# Mutations in a helical minibinder against a trehalose-6-phosphate phosphatase-related protein

The starting design is a three-helix, 63-residue minibinder that lies across strands, loops and a helix near the C-terminus of its target, the trehalose-6-phosphate phosphatase-related protein of *Thermoplasma acidophilum*.

Target sequence: MIFLDYDGTLVPIIMNPEESYADAGLLSLISDLKERFDTYIVTGRSPEEISRFLPLDINMICYHGACSKINGQIVYNNGSDRFLGVFDRIYEDTRSWVSDFPGLRIYRKNLAVLYHLGLMGADMKPKLRSRIEEIARIFGVETYYGKMIIELRVPGVNKGSAIRSVRGERPAIIAGDDATDEAAFEANDDALTIKVGEGETHAKFHVADYIEMRKILKFIEMLGVQKKQ

Starting design: KKERIKINKEKNKEKYGDLGEEQADKFEEFTDIIADDDNDDEDMEKAEELFIEIIELNKKMPK

Computed backbone of the complex, before any changes:
Amino acid sequence: MIFLDYDGTLVPIIMNPEESYADAGLLSLISDLKERFDTYIVTGRSPEEISRFLPLDINMICYHGACSKINGQIVYNNGSDRFLGVFDRIYEDTRSWVSDFPGLRIYRKNLAVLYHLGLMGADMKPKLRSRIEEIARIFGVETYYGKMIIELRVPGVNKGSAIRSVRGERPAIIAGDDATDEAAFEANDDALTIKVGEGETHAKFHVADYIEMRKILKFIEMLGVQKKQ
Amino acid sequence: KKERIKINKEKNKEKYGDLGEEQADKFEEFTDIIADDDNDDEDMEKAEELFIEIIELNKKMPK
Repeated sequence: MIFLDYDGTLVPIIMNPEESYADAGLLSLISDLKERFDTYIVTGRSPEEISRFLPLDINMICYHGACSKINGQIVYNNGSDRFLGVFDRIYEDTRSWVSDFPGLRIYRKNLAVLYHLGLMGADMKPKLRSRIEEIARIFGVETYYGKMIIELRVPGVNKGSAIRSVRGERPAIIAGDDATDEAAFEANDDALTIKVGEGETHAKFHVADYIEMRKILKFIEMLGVQKKQ
Repeated sequence: KKERIKINKEKNKEKYGDLGEEQADKFEEFTDIIADDDNDDEDMEKAEELFIEIIELNKKMPK
């Protein structure tokens, strides 16, 4: 089985994360790979975002494990669907903040609310962060801190337990580039674990970038063709 | 790059023992072959051998 993070693992990290479209080479590679191996995208993004960036019929673990798309069907893991109304309420309670914080952009997802701070003045950011943390405490949701974003998300999920739930004890390759992927490596240390990019890692293996990762996946796909013989 | 490889090899030896060190060495040799655009059929046969060995070592390693 193969479990792949998307951003920074299969594609570069780019300035506009809403435009992380797969190039033709990646589409071809993943299309061929999934015909030989059970292949999952494992991401913090929504199923809708991945379906847009990687327009393939592919299995996904999304929202860091809160939601999956398996054989075209959406599955809410560990009762995460109870949070759908919670994130709607959070959005309605905070949407007016765009008037209080110049440059703030707010994005509602089915299982998240994302606050984009990238256009805000630095002096306003601590106040916004404090308000978001209060909202997280009130509604019982988790806060994630990205480079230019703060995201409220389903608590108590991680990529590692979601991968383990799908694979059980089966042999797997697991690749990722960030802190949420480190949890996956630790929870699945019987697998072939690959860190993509710089930084300390719990993974068994370490590769330089998404380009090197794609070369490894191409080799694995070619091995799958040979094994049919 | 060399410092990253050394740190990772030492980490794997500490966590998984000699089998982890051997697996790390084989992976680095494997990726060196895969990264070379001019590799031939003999190189690719070696890469397959290394990959199979990496898988077999993984089965023997403590959990």

Binder helix 1 follows target residues T201 to H206, hydrogen-bonding to their backbone. Helices 2 and 3 cover a hydrophobic surface that includes target F205, I216, F219 and L223. Throughout, positions up to 63 belong to the binder and higher numbers to the target.

The structures and binding effects, however plausible, are computed and have not been measured. Each step mutates the parent sequence, the best design up to that point.

## 1. N12M

N12M is predicted to leave binding about the same. In helix 1, methionine gives up asparagine's hydrogen bond to the target K204 backbone but still rests against that residue, so the bond appears dispensable here. The starting design remains the parent sequence.

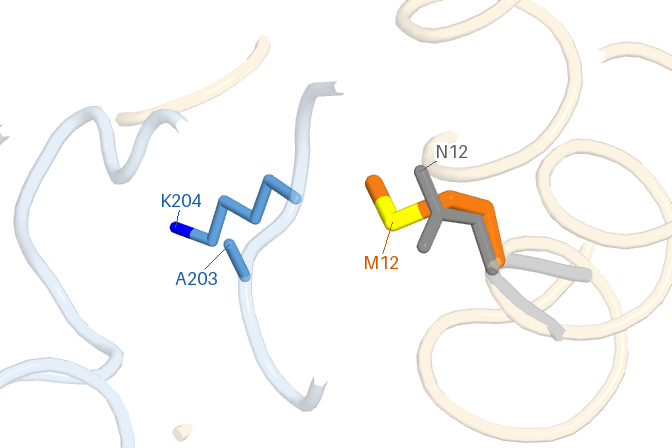
N12M beside target A203 and K204, with the old side chain in gray, the new one in orange and target residues in blue. The close-ups each come from a single predicted structure, whose polar contacts are dashed; the discussion ignores those that don't recur across predictions.

## 2. K11F/K15N/Q23F

K11F/K15N/Q23F is predicted to impair binding and is dropped. In helix 1, F11 meets target H202 but loses lysine's contact with T201 and hydrogen bond to the A203 backbone. Position 15 has no steady partner either way, and F23 in helix 2 adds K204 to its F205 contact. The lost bond may matter, but no mutation is isolated.

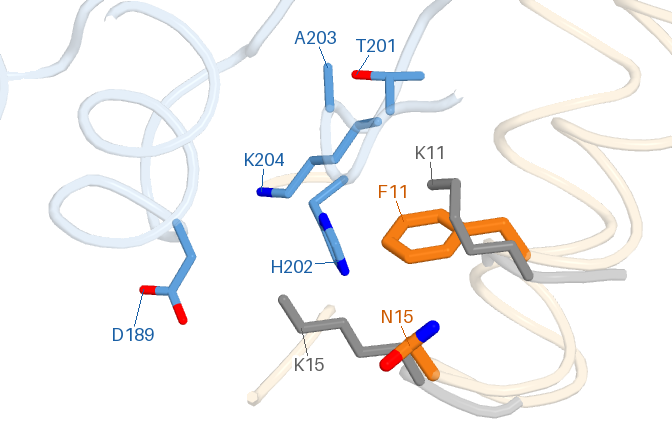
K11F/K15N with target D189 and T201 to K204.

## 3. E28L

E28L is expected neither to help nor to hurt, and is not kept. The helix 2 glutamate only grazes target H206, and leucine finds no lasting contact, leaving little for a hydrophobic side chain to bury.

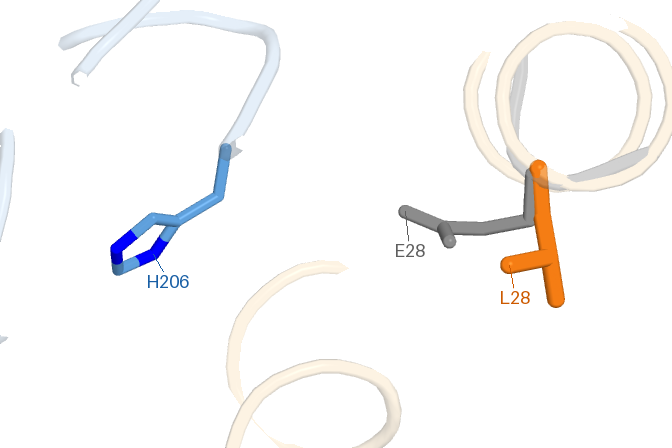
E28L with target H206.

## 4. E48W

E48W brings no appreciable predicted change, so E48 stays. In helix 3, tryptophan retains the contact with target L223 and extends to F219 and K227. The contacts do not explain why this wider coverage yields nothing.

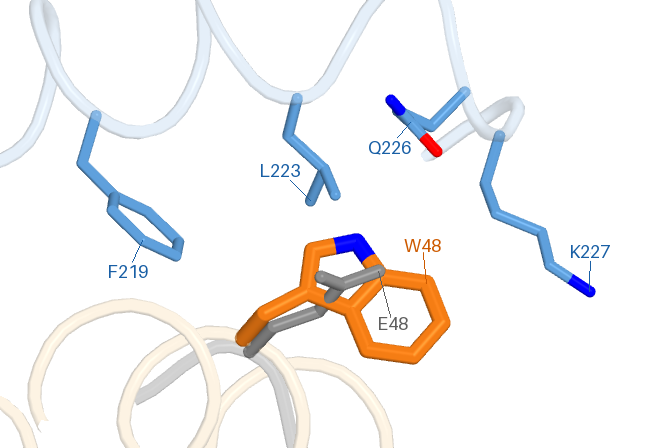
E48W with target F219, L223, Q226 and K227.

## 5. F27W

F27W is predicted to improve binding and enters the parent sequence. The helix 2 phenylalanine lies against target F205 and V207. Tryptophan keeps both, reaches I194 and I216, and hydrogen-bonds to the H206 backbone. The indole probably suits this site because it fills more hydrophobic space while offering an NH to the target strand.

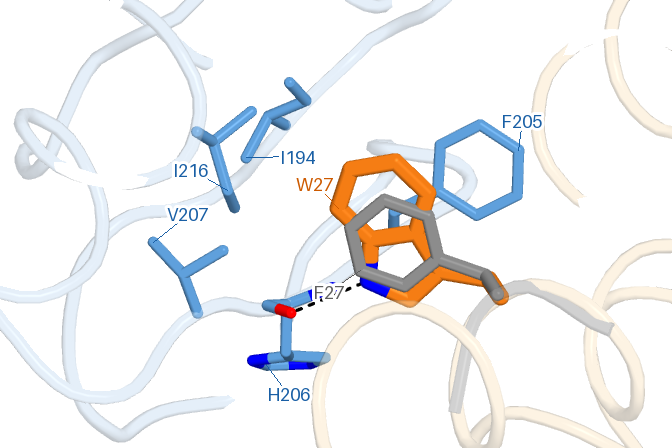
F27W among target I194, F205, H206, V207 and I216.

## 6. P62H

P62H gives a predicted gain and is carried forward. Proline, at the end of helix 3, has no stable target contact. Histidine settles against D189, D190 and K204, hydrogen-bonding to K204 and the D189 backbone, while binder M61 also meets K204. A ring that can donate and accept hydrogen bonds plausibly ties the helix end to these polar loops.

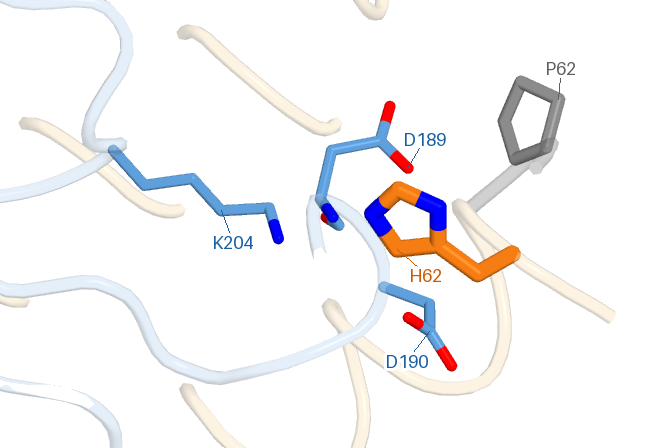
P62H with target D189, D190 and K204.

## 7. N8Y/A24V/F30V

N8Y/A24V/F30V is expected to help, and all three mutations join the parent sequence. In helix 1, Y8 trades a hydrogen bond to the target K204 backbone for broad contact along T201, K204, F205 and H206. In helix 2, V24 comes just within reach of K204 and F205, while the smaller V30 keeps F219 but loses I216. Tyrosine's coverage is a likely contributor, although this step cannot apportion credit.

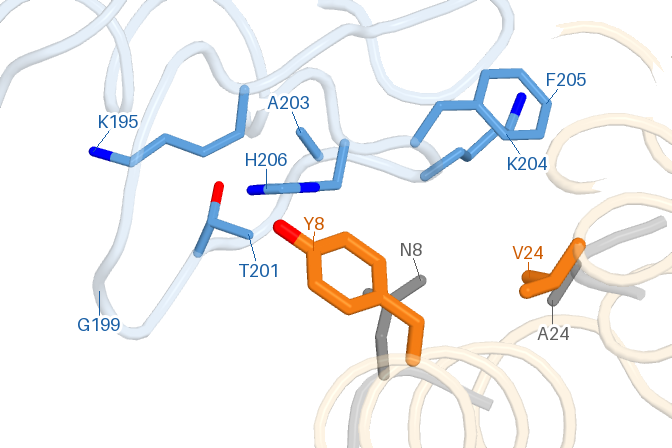
N8Y/A24V with target residues including T201, K204, F205 and H206.

## 8. I34L

I34L produces a large predicted loss and is rejected. The helix 2 isoleucine sits against target K215 and F219. With leucine, the binder can no longer be placed reliably, so contacts cannot explain the result. One possibility is that branching farther from the backbone fits poorly against the target helix.

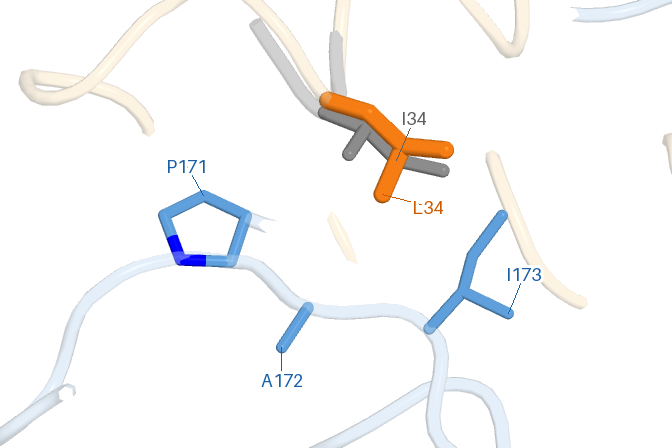
I34L, with the old binder superimposed on the new pose, beside target P171, A172 and I173.

## 9. L19K/D43E/E48T

Predicted binding is essentially unchanged by L19K/D43E/E48T, and the parent sequence stands. Positions 19 and 43 make no persistent target contact before or after, and T48 touches target L223 as glutamate does. Together with step 4, this suggests that position 48 is permissive.

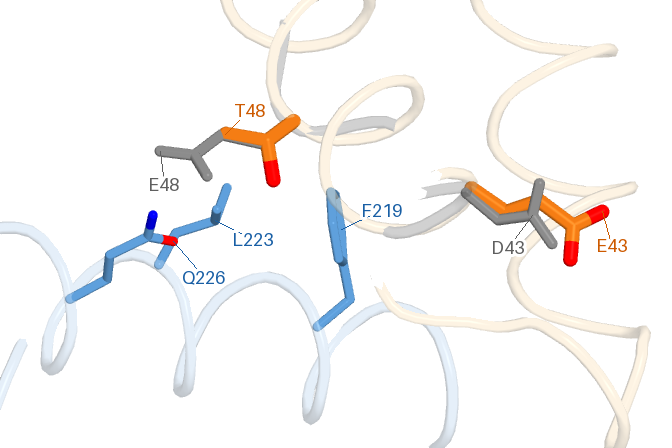
D43E/E48T with target F219, L223 and Q226.

## 10. R4Q/Y8N/H62R

R4Q/Y8N/H62R is predicted to impair binding severely and is discarded. Position 4 leaves target H206 for E198. N8 recovers the bond to the K204 backbone but lacks tyrosine's breadth. R62 exchanges histidine's hydrogen bonds for one to the E169 backbone and a salt bridge with D190, while bringing its positive charge near target R167. Any of these changes could contribute.

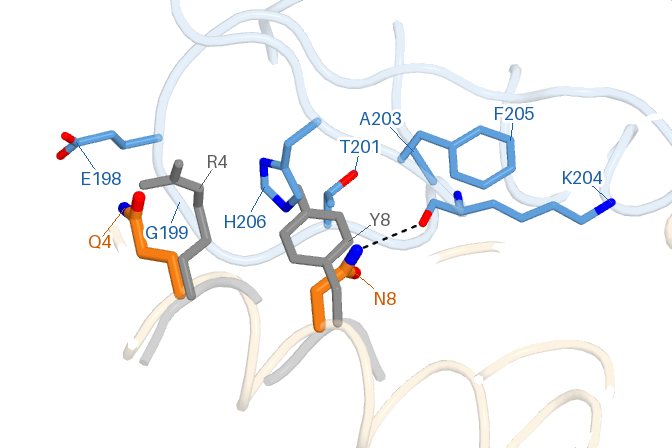
R4Q/Y8N with target residues including E198, T201, K204 and H206.

## 11. W27F

The reversion W27F is expected to hurt, though with some doubt, and W27 is retained. Phenylalanine contacts target I194, F205 and V207, but loses I216 and cannot hydrogen-bond to the H206 backbone. The direction agrees with step 5.

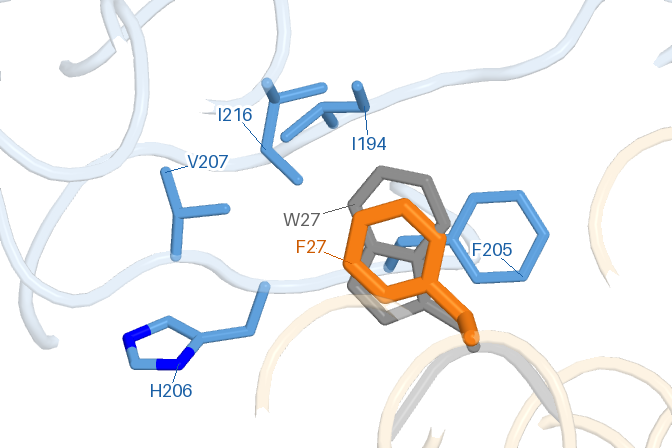
W27F among target I194, F205, H206, V207 and I216.

## 12. Y8L

Y8L is a predicted loss and is not adopted. Leucine keeps target K204 and F205 but misses T201 and H206, and binder R4 and K11 lose their hydrogen bonds to the target. Hydrophobicity alone seems insufficient, perhaps because tyrosine's longer, flat side chain helps seat helix 1.

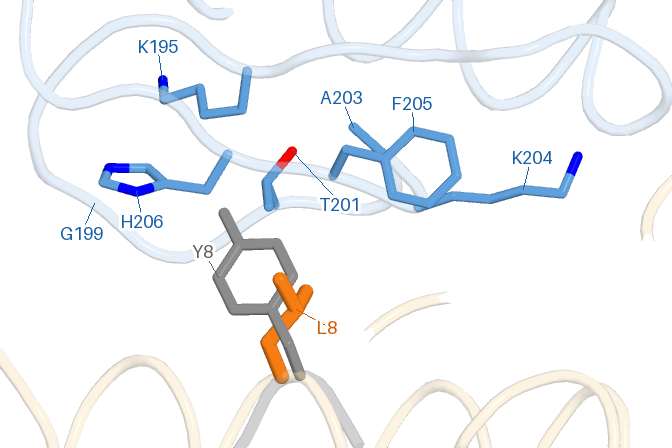
Y8L with target residues including T201, K204, F205 and H206.

## 13. I34V

With I34V, predicted binding holds level, and I34 stays in the parent sequence. Valine preserves the contacts with target K215 and F219 and adds I216. Valine and isoleucine both branch at the β-carbon, unlike leucine, which suggests that shape matters more than size here.

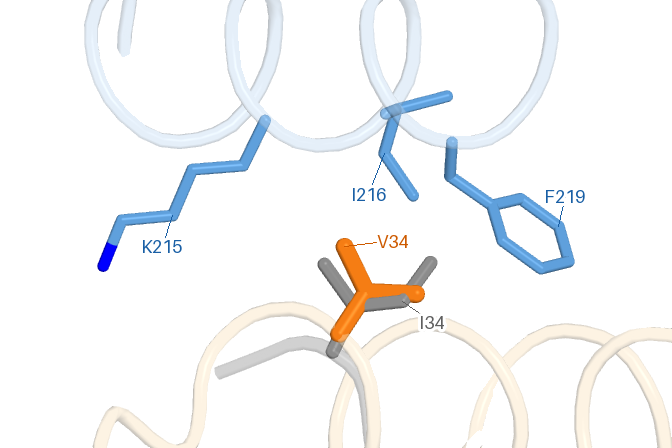
I34V with target K215, I216 and F219.

## 14. Y8N

Y8N alone is predicted to impair binding, so tyrosine remains. Asparagine bonds to the target K204 backbone and touches H206, but gives up T201 and F205. This supports a role for Y8 in the gain at step 7. The loss is smaller than in step 10, implying that R4Q, H62R or both add to the cost there.

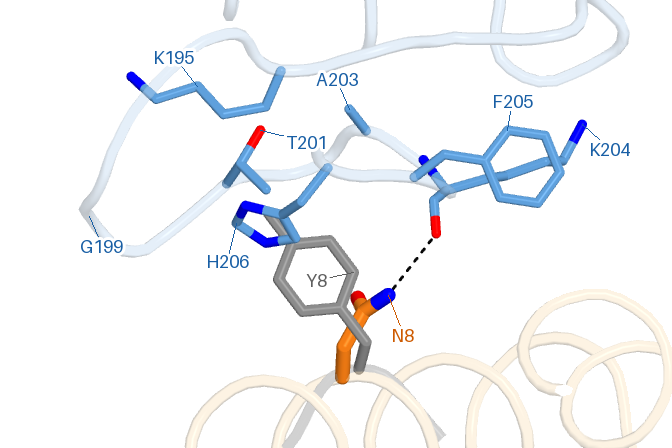
Y8N with target residues including T201, K204, F205 and H206.

## 15. R4N

R4N is predicted to be roughly neutral and is not carried forward. Arginine in helix 1 lies against target H206 and hydrogen-bonds to it, whereas asparagine only brushes it. That interaction may be minor, or offset by a new bond between binder E48 and target Q226.

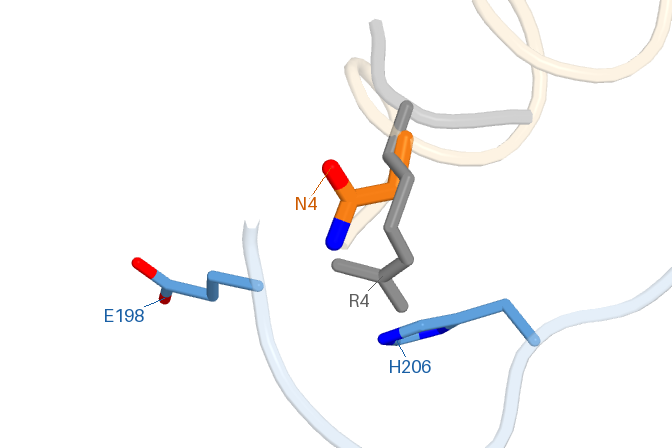
R4N with target E198 and H206.

## 16. Y8W

Y8W is expected to hurt greatly and is rejected. Tryptophan retains target T201 and H206 but loses K204 and F205, and binder N12 also lies less closely against K204. The bulkier ring may be unable to sit along this stretch as tyrosine does.

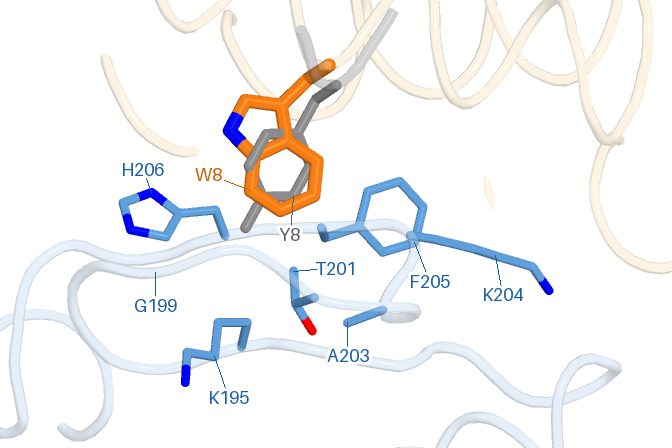
Y8W with target residues including T201, K204, F205 and H206.

## 17. K6R/N12D/T31V

K6R/N12D/T31V gives a large predicted loss, leaving the parent sequence unchanged. Position 6 stays clear of the interface, and position 31 in helix 2 makes only glancing contacts either way. D12 still touches target K204 but lacks the donor needed to bond to its backbone, and binder Y8 loses K204 and F205. Since N12M gives up that bond without evident cost, a negative charge near the backbone may be the problem.

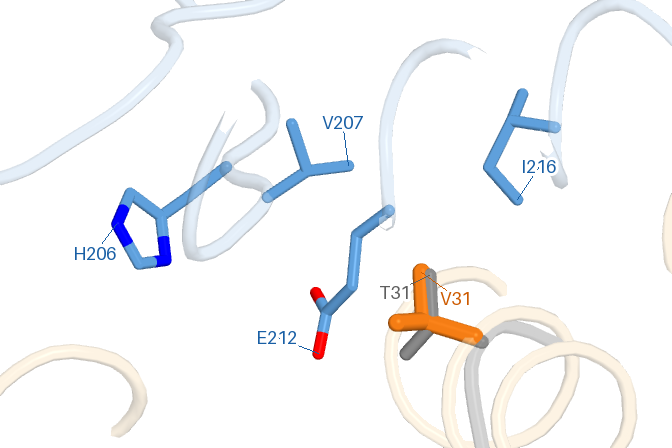
T31V with target H206, V207, E212 and I216.

## 18. T31V

T31V by itself has little predicted effect and is not kept. Threonine skims target H206 and I216, while valine leans on E212. The loss in step 17 therefore seems to require K6R or N12D, with N12D the likelier cause because it lies at the interface.

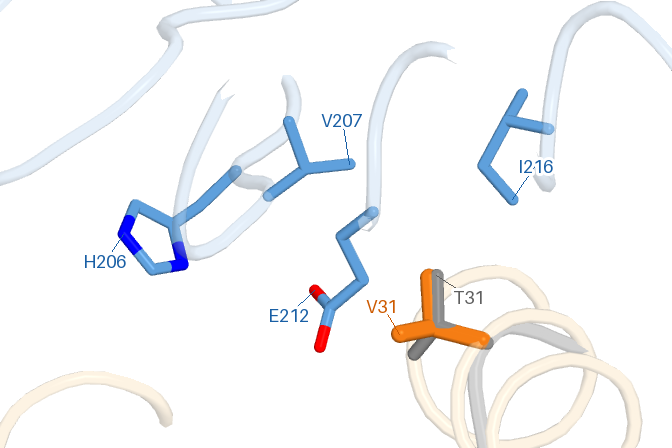
T31V beside target H206, V207, E212 and I216.

## Final design and target preferences

The best design is the one from step 7. It carries N8Y/A24V/F27W/F30V/P62H, has a confidently modelled interface and is predicted to bind far better than the starting design.

Final sequence: KKERIKIYKEKNKEKYGDLGEEQVDKWEEVTDIIADDDNDDEDMEKAEELFIEIIELNKKMHK

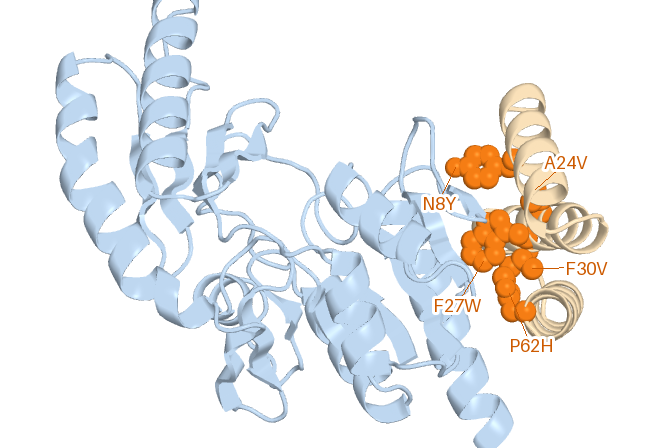
The final complex, with the target in pale blue, the binder in pale orange and side chains that differ from the start as orange spheres.

The predictions favor a binder that surrounds target K204 to H206 with well-fitted rings. Tyrosine at position 8 spans this stretch and T201, and tryptophan at 27 combines hydrophobic burial with a bond to the H206 backbone. Histidine at 62 links K204 to the D189 loop. Against the target helix, position 34 favors β-branched isoleucine or valine. Binder M44, A47, F51 and I54 supply further hydrophobic contact and N58 adds hydrogen bonds, although none of these is varied.

Positions 4, 28, 31 and 48 tolerate the single mutations tried, without predicted benefit. The predictions argue against leucine at 34 and against leucine, asparagine and especially tryptophan at 8. More tentatively, they disfavor phenylalanine at 27 and aspartate at 12.